Mutating a minibinder against a fasciclin-like protein

The target is a secreted or surface protein with fasciclin-like repeats from Pleurocapsales.

Target sequence: MKPRQKFKKLLLGLGLASSAIAFSTASLAQSSFFFPSASFFSPAAAFYQSEDEPSVEQVLETSPQYESFYAQLEASGLLESMTQDSITILVPTNEAFAALDPSIKSKLSQPENLTKLLQYHLVAGIIDEQDIKRQAVATLLDKSSVQITGIPLAGNKVGVKINQSIAGDPIRADNGVIIPINEVLIPPGF

Starting binder sequence: MSESEKLLEAYFDLIIEKGTDKEEEAEFYFNEFLRLRAEGGVSKDEAEYEAFQILLRLKEIKAAA

This is the structural model for those sequences.
Amino acid sequence: MKPRQKFKKLLLGLGLASSAIAFSTASLAQSSFFFPSASFFSPAAAFYQSEDEPSVEQVLETSPQYESFYAQLEASGLLESMTQDSITILVPTNEAFAALDPSIKSKLSQPENLTKLLQYHLVAGIIDEQDIKRQAVATLLDKSSVQITGIPLAGNKVGVKINQSIAGDPIRADNGVIIPINEVLIPPGF
Amino acid sequence: MSESEKLLEAYFDLIIEKGTDKEEEAEFYFNEFLRLRAEGGVSKDEAEYEAFQILLRLKEIKAAA
């Protein structure tokens, strides 16, 4: 099957071309009234311990979609952060990394800057109700935080936005949670 | 297929099949998608949310094949 035909078939299989492709309109008045559920950020292991569940590092290592981010963590020596008892990782897709502004890409050639940027994507522990009420959570980059806001969706559902980035469905692991994001997070003053 | 759906399909064709060497062209299609969704009363955040969930699903399916 040619790649273009395969891609169109995949979109149809997802129901993207159906009459109800729900680029749905939200009937909600304002996003500020809707907070994400704390359960969005909870790791799978929060309810039971299983030795067979992959760790955050194992999920990232075997996920081609996040290869660019994983390679940078490895190169920066930050993989040890992935072995903590609880960690939340905000992971840009490969497309998000590739779309970085050229001036930012240039700064990342310096190891100190790369380390700062990567630390800005790492949260020690579990994002809880207090973090959500404050709409902010501290990162591993000293004195830095990311904003957490809700996205009103159809059906009274609420999506998650991290700074300017849209969050995807979380990937839960035995020691934490991976939250895919569609844009690289840039620390303040970077 | 609606005009906004065609624009989003064109965007995915560029970023999934061709990679990011067509970044400026892909950005144009996505911005036009956002514009049409806004005309229909859909916020930028909701439209981006929907597009991102579809992208992640497509990449997951492609990786499993």
């Amino acid at each position: 099957m040619k790649p273009r035909q395969k891609f169109k078939k995949l979109l149809l299989g997802l129901g993207l071309a159906s009459s109800a492709i729900a680029f749905s309109t939200a009937s909600l008045a304002q996003s500020s009234f809707f907070f994400p559920s704390a359960s969005f950020f909870s790791p799978a292991a929060a309810f039971y311990q299983s030795e067979d569940e992959p760790s955050v590092e194992q999920v990232l290592e075997t996920s081609p979609q996040y290869e660019s981010f994983y390679a940078q963590l490895e190169a920066s020596g930050l993989l040890e952060s992935m072995t903590q008892d609880s960690i939340t990782i905000l992971v840009p897709t490969n497309e998000a990394f590739a779309a970085l502004d050229p001036s930012i890409k240039s700064k990342l050639s310096q190891p100190e800057n790369l380390t700062k940027l990567l630390q800005y994507h790492l949260v020690a522990g579990i994002i809880d109700e207090q973090d959500i009420k404050r709409q902010a959570v501290a990162t591993l980059l000293d004195k830095s935080s990311v904003q957490i806001t809700g996205i009103p969706l159809a059906g009274n559902k609420v999506g998650v936005k991290i700074n300017q980035s849209i969050a995807g469905d979380p990937i839960r692991a035995d020691n934490g949670v991976i939250i895919p994001i569609n844009e690289v997070l840039i620390p303040p003053g970077f | 297929m609606s005009e906004s759906e065609k624009l989003l399909e064109a965007y995915f064709d560029l970023i999934i099949e061709k990679g990011t060497d067509k970044e400026e062209e892909a950005e144009f299609y996505f911005n036009e998608f956002l514009r049409l969704r806004a005309e229909g009363g859909v916020s930028k955040d909701e439209a981006e949310y929907e597009a991102f969930q579809i992208l992640l699903r497509l990449k997951e399916i492609k990786a499993a094949a």

All structures and binding changes here are a model's predictions, not measurements.

Problem: The starting binder is the current lead. Its helix 1 residues Phe12 and Ile15 graze target Leu11 and meet Glu95, respectively, while Phe52 in helix 3 nestles among target Thr93, Ile166, Ala167, Gly168, Pro180, Ile181 and Asn182. What does Phe12Ile/Ile15Ala/Phe52His do?

Solution: The modelled interaction gets much weaker, and no reliable pose emerges. Histidine may be too polar for this largely nonpolar pocket, though the other mutations could contribute.

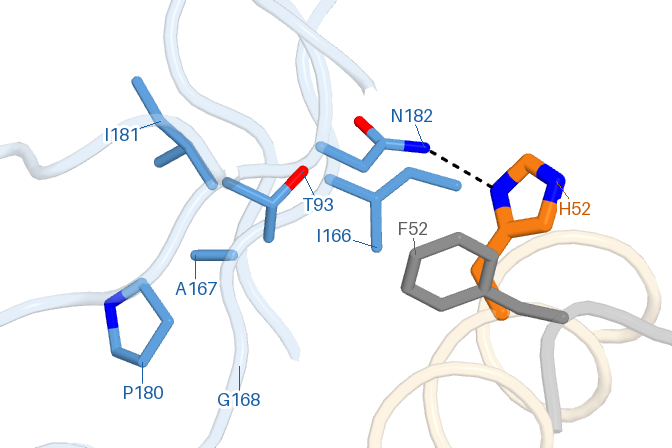
Phe52His (old side chain gray, new orange) amid target residues in blue, including Ile166, Pro180 and Ile181. Dashes in these pictures mark polar contacts in a single prediction; the description keeps to bonds found in a majority of the models.

Problem: In binder helix 1, Glu5 brushes target Leu16 and Glu9 meets target Lys8. Leu58 in helix 3 rests on target Phe7 and Leu10. How does Glu5Ile/Glu9Met/Leu58Glu fare?

Solution: It comes out far behind in the prediction, with its placement uncertain. Putting a charge against two hydrophobic residues is one plausible cost.

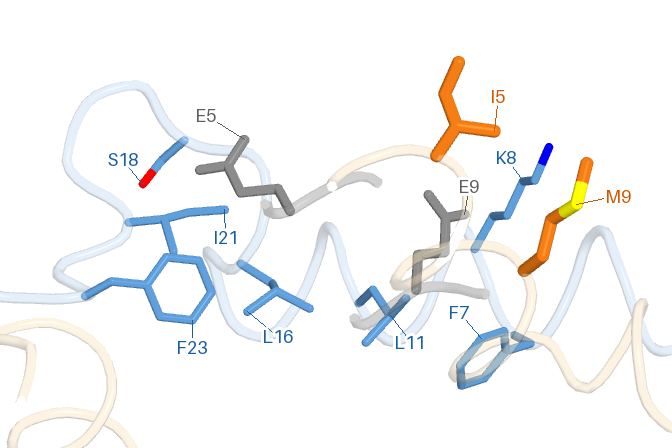
Glu5Ile/Glu9Met overlaid on the earlier pose, near target Phe7, Lys8 and Leu16.

Problem: In binder helix 3, Gln53 hydrogen-bonds to the backbone of target Ala167, while Ala47 and Lys62 have no lasting contacts. What follows from Ala47Tyr/Gln53Asn/Lys62Tyr?

Solution: The modelled interaction gets stronger, and this variant becomes the current lead. Asn53 lies against target Gly168 and hydrogen-bonds to the Asp169 backbone, while neither new tyrosine finds a steady partner. The binder shifts, its Leu7 meeting target Glu95 and its Tyr11 and Tyr49 hydrogen-bonding to target Glu95 and Asp169, respectively. This reseating may explain the gain, but no single mutation can be credited.

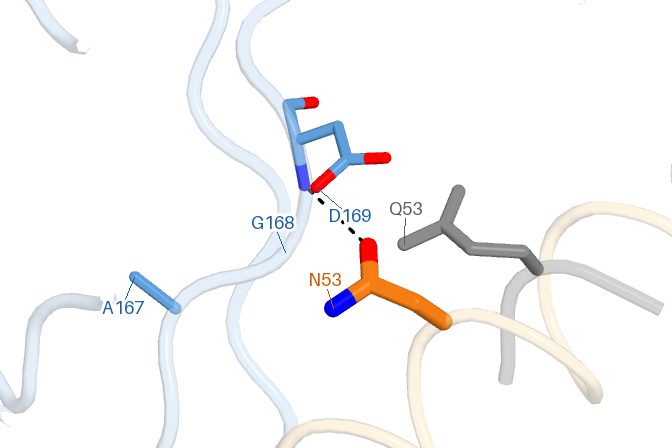
Gln53Asn beside target Ala167, Gly168 and Asp169.

Problem: Binder Leu14 in helix 1, and Phe33 and Glu39 in helix 2, lack stable target contacts. Does Leu14Glu/Phe33Tyr/Glu39Asp matter?

Solution: The prediction is about level, so the current lead stays. The pose moves, but the replacements also remain unengaged.

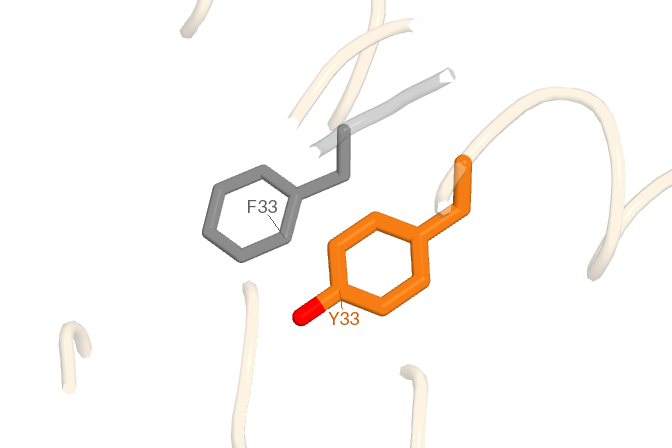
Phe33Tyr, with no target residue nearby.

Problem: In binder helix 1, Ser4 grazes target Asn182 and Asp13 has no steady partner. Lys59 in helix 3 forms a salt bridge with target Glu95. What does Ser4Ile/Asp13Glu/Lys59Ala bring?

Solution: It is computed to be favorable and becomes the current lead. Ile4 still only grazes, Glu13 stays free, and the salt bridge disappears. The binder shifts so that its Tyr11 packs against target Glu95 and its Ala63 against target Pro64. Removing the long lysine may permit this fit, though that mutation is not tested alone.

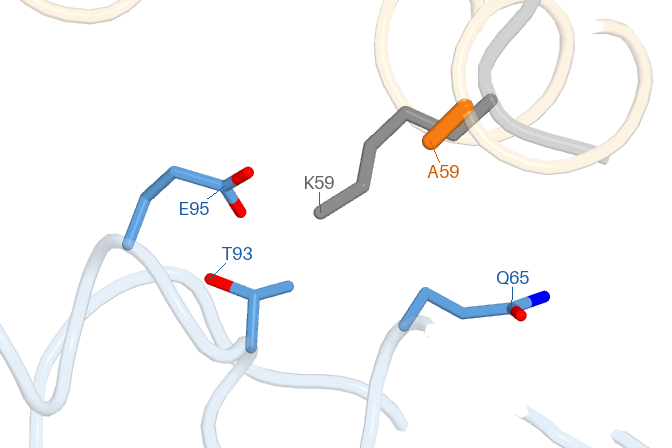
Lys59Ala near target Gln65, Thr93 and Glu95.

Problem: In binder helix 3, Tyr49 lies on target Ile151, Leu153, Gly159 and Ile166 and hydrogen-bonds to Asp169. Binder Phe52 fills its pocket, and Arg57 forms a salt bridge with target Asp169. What about Tyr49Trp/Phe52Asn/Arg57Leu?

Solution: The variant falls far behind in the prediction and lacks a dependable pose. Enlarging one ring, removing another and deleting a charge probably disrupts the central fit.

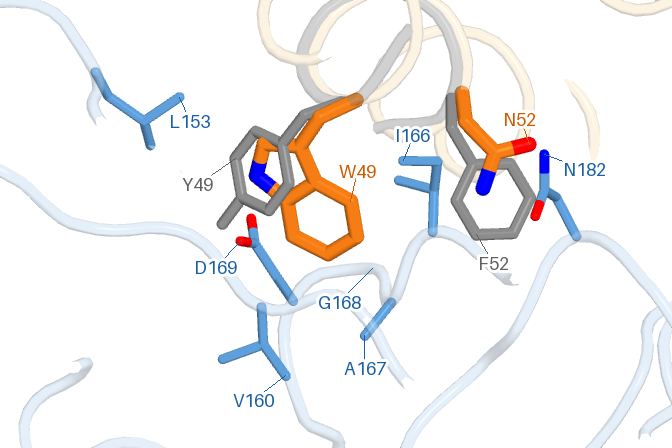
Tyr49Trp/Phe52Asn overlaid on the earlier pose, near target Leu153, Ile166 and Asp169.

Problem: Binder Leu7 touches target Glu95, while Glu48 in helix 3 joins Tyr49 against target Ile166. How does Leu7Met/Glu48Asp/Tyr49Trp compare?

Solution: The modelled interaction is much weaker. The binder sits differently, with none of the new residues in steady contact. Tryptophan, present in both this variant and the previous one, may fit the tyrosine's site poorly.

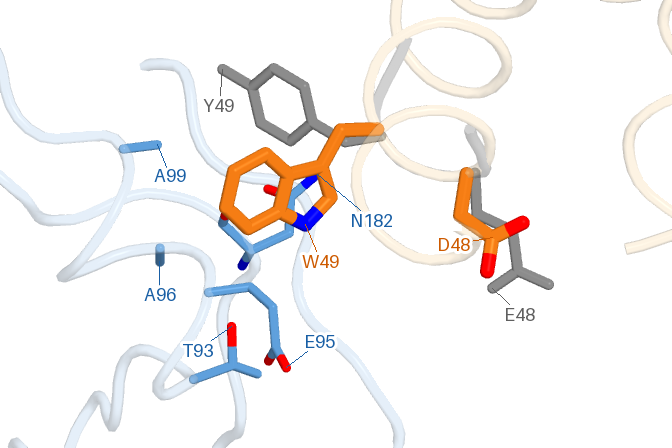
Tyr49Trp/Glu48Asp near target Thr93, Glu95 and Asn182, with the old binder overlaid on the new pose.

Problem: Binder Lys6 in helix 1 and Gly40 in a loop have no regular partners, while Asn53 contacts target Gly168 and the Asp169 backbone. What does Lys6Glu/Gly40Pro/Asn53Gln change?

Solution: Predicted binding is essentially unchanged, and the current lead stays. Gln53 keeps both contacts and adds a hydrogen bond to the target's Ala167 backbone, perhaps offsetting packing lost by binder Asp45 and Glu48.

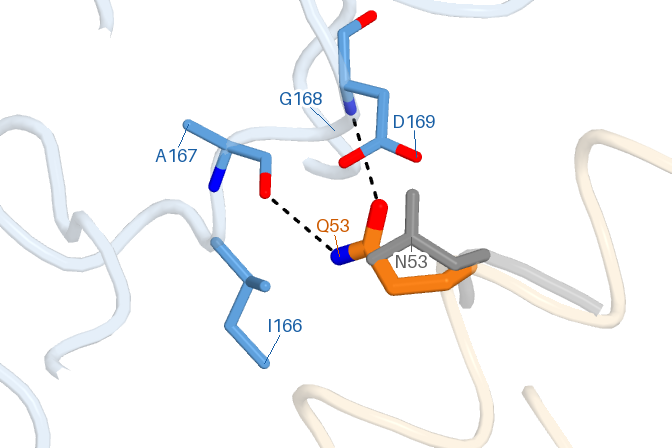
Asn53Gln beside target Ala167, Gly168 and Asp169.

Problem: Binder Tyr11 and Tyr49 hydrogen-bond to target Glu95 and Asp169, respectively, and binder Glu48 leans on target Ile166. What happens with Tyr11Lys/Glu48Ala/Tyr49Phe?

Solution: The combination is computed to be strongly unfavorable, with no trustworthy pose. Both hydroxyls that bonded to target carboxylates are gone, a likely cost alongside reduced packing.

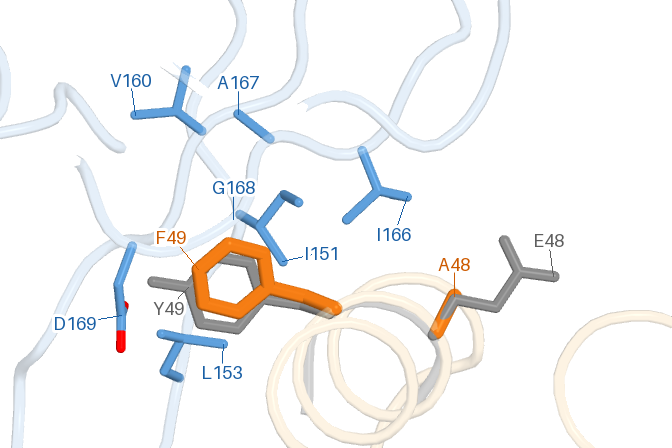
Tyr49Phe/Glu48Ala overlaid on the earlier pose, near target Ile151, Ile166 and Asp169.

Problem: In binder helix 3, Asp45 touches target Ile151 and pairs with Lys161, while Glu60 skims target Gln65. Binder Leu7 meets target Glu95. Where does Leu7Ala/Asp45Glu/Glu60Tyr land?

Solution: It lands far behind in the prediction. Ala7 still reaches target Glu95, but Glu45 only brushes target Ile151 and Ile166, and Tyr60 is unengaged. The shifted binder also loses Tyr11's hold on target Glu95. Glutamate may be too long to preserve the salt bridge despite its identical charge.

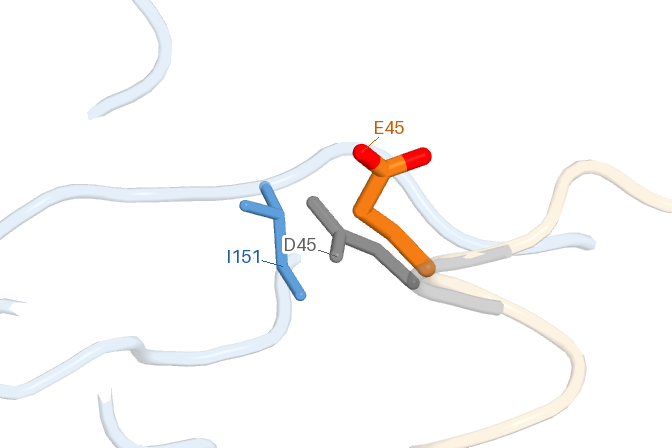
Asp45Glu near target Ile151, with the old binder overlaid on the new pose.

Problem: In binder helix 3, Glu46 touches target Leu153 and hydrogen-bonds to the Ala154 backbone, while Glu48 and Tyr49 cover target Ile166. What does Glu46Tyr/Glu48Val/Tyr49Ile do?

Solution: The modelled interaction weakens sharply, leaving the pose unresolved. Hydrophobicity alone seems insufficient, as isoleucine lacks tyrosine's reach, flat ring and hydroxyl.

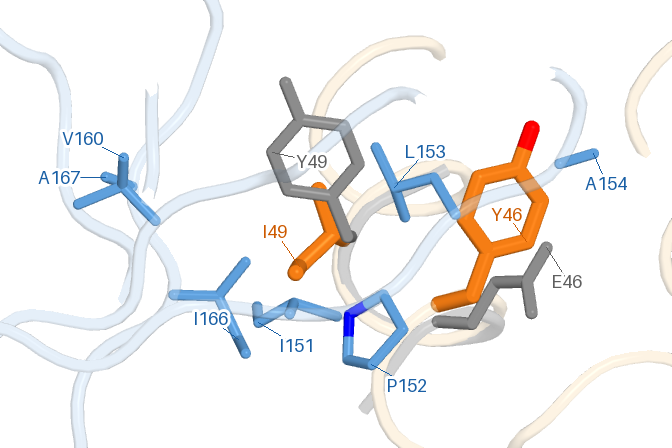
Tyr49Ile/Glu46Tyr overlaid on the earlier pose, near target Ile151, Leu153 and Ala154.

Problem: Binder Glu39 and Tyr62 lack persistent contacts, and Asn53 sits against target Gly168 and Asp169. How does Glu39Asp/Asn53Gln/Tyr62Lys fare?

Solution: It is computed to be highly unfavorable. Gln53 retains the contacts, but the binder shifts and its Asp45 loses packing against target Lys161. The first two mutations appeared in neutral variants, so suspicion falls on Tyr62Lys, although the contacts do not explain why.

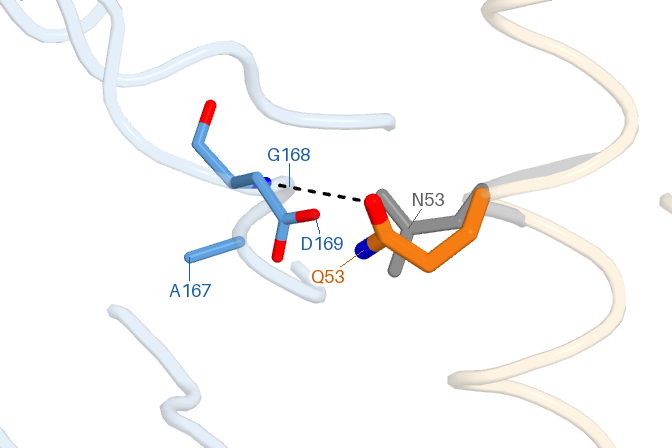
Asn53Gln near target Gly168 and Asp169, with the old binder overlaid on the new pose.

Problem: Binder loop residues Gly19 and Lys22 have no steady partners, while Asn53 bonds to the backbone of target Asp169. What comes of Gly19Lys/Lys22Arg/Asn53Arg?

Solution: The prediction is roughly a tie, so the current lead stays. Arg53 forms a salt bridge with target Asp169, while the shifted binder's Asp45 loses packing against target Lys161. These effects may cancel.

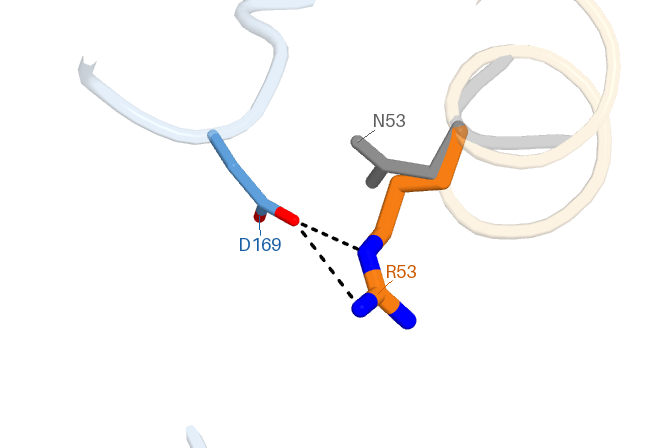
Asn53Arg near target Asp169, with the old binder overlaid on the new pose.

Problem: In binder helix 3, Glu50 skims target Leu153, Arg57 pairs with target Asp169, and Glu60 grazes target Gln65. What about Glu50Tyr/Arg57Asn/Glu60His?

Solution: A much weaker modelled interaction results, without a reliable pose. Neutral asparagine cannot keep the salt bridge, which may account for part of the loss.

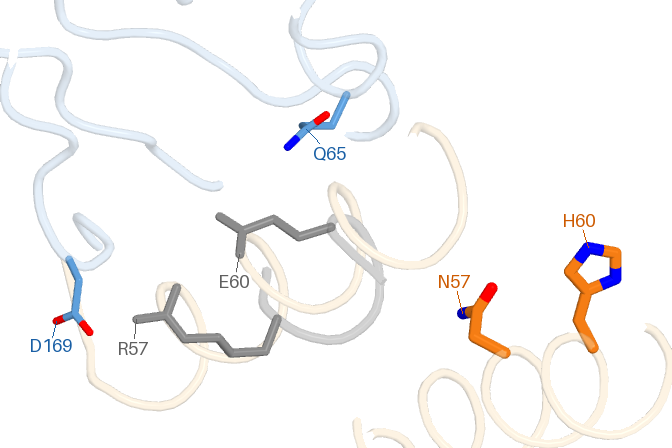
Glu60His/Arg57Asn overlaid on the earlier pose, near target Gln65 and Asp169.

Problem: Binder Glu46 contacts target Leu153 and Ala154, Glu48 meets target Ile166, and Phe52 occupies its pocket. How does Glu46Gln/Glu48Lys/Phe52Tyr compare?

Solution: It comes out far behind in the prediction. In a shifted pose, Gln46 and Lys48 keep their packing, but the bond to target Ala154 disappears. Tyr52 hydrogen-bonds to the backbone of target Ile181 and Asn182 yet loses Thr93 and Pro180. The new bonds apparently fail to repay these losses.

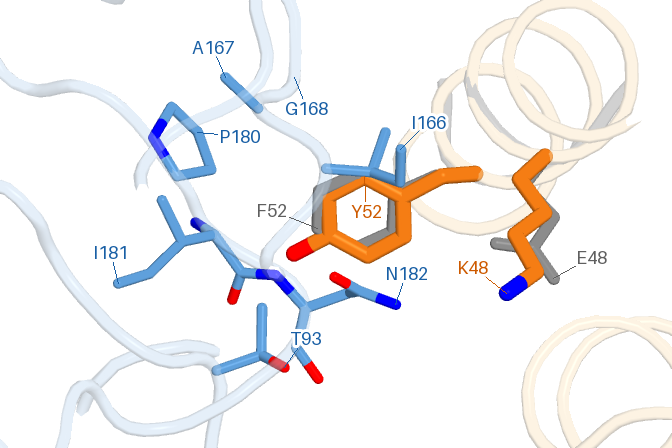
Phe52Tyr/Glu48Lys near target Ile166, Ile181 and Asn182.

Problem: Binder Tyr49 covers the patch around target Ile151, Arg57 pairs with target Asp169, and Ala63 in helix 3 touches target Pro64. What does Tyr49Thr/Arg57Tyr/Ala63Leu do?

Solution: The modelled interaction gets far weaker, and placement is uncertain. Threonine probably cannot span the patch, and the salt bridge is again removed.

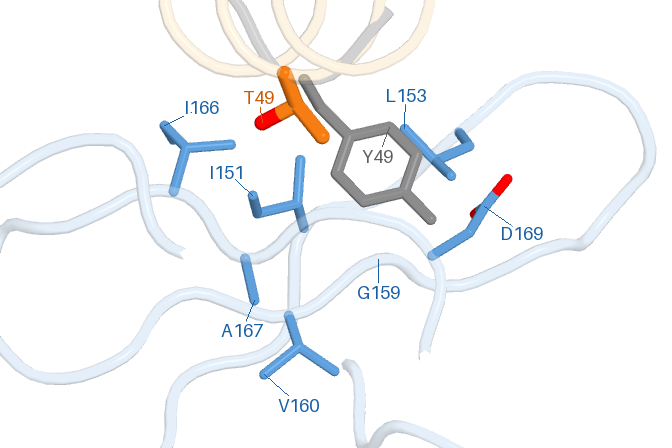
Tyr49Thr overlaid on the earlier pose, near target Ile151, Leu153 and Ile166.

The best design carries Ser4Ile/Asp13Glu/Ala47Tyr/Gln53Asn/Lys59Ala/Lys62Tyr. It comes out far ahead of the start in the prediction, with a confidently modelled interface.

Final binder sequence: MSEIEKLLEAYFELIIEKGTDKEEEAEFYFNEFLRLRAEGGVSKDEYEYEAFNILLRLAEIYAAA

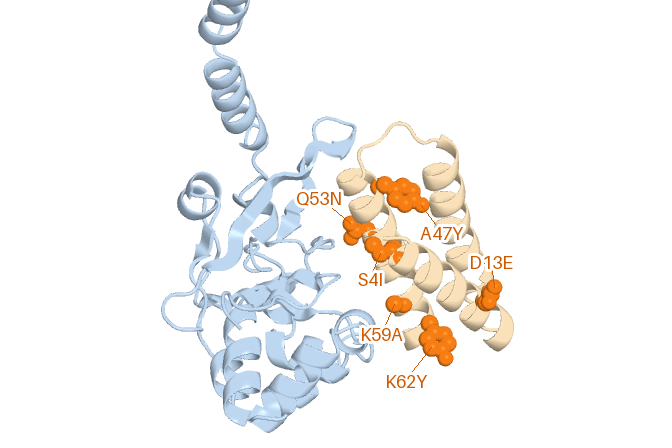
The final complex, with the target pale blue, the binder pale orange and the mutated side chains as orange spheres.

The predictions favor a binder anchored by two helix 3 aromatics: Tyr49, covering target Ile151, Leu153 and Ile166 while bonding to Asp169, and Phe52, in the pocket by target Pro180. Around them, they favor a short acid at 45 for target Lys161, glutamates at 46 and 48 against target Leu153 and Ile166, and arginine at 57 for target Asp169. Position 53 suits a hydrogen-bond donor, with some latitude in length. Binder Leu7 and Tyr11 hold target Glu95, while binder Leu56 and Ala63 meet target Pro180 and Pro64.

Binder Ala59 and Tyr62 seem worth keeping despite lacking steady contacts. The predictions argue against replacing either aromatic anchor, lengthening Asp45 or removing Arg57's charge, although each lesson is inferred from mutations made in groups.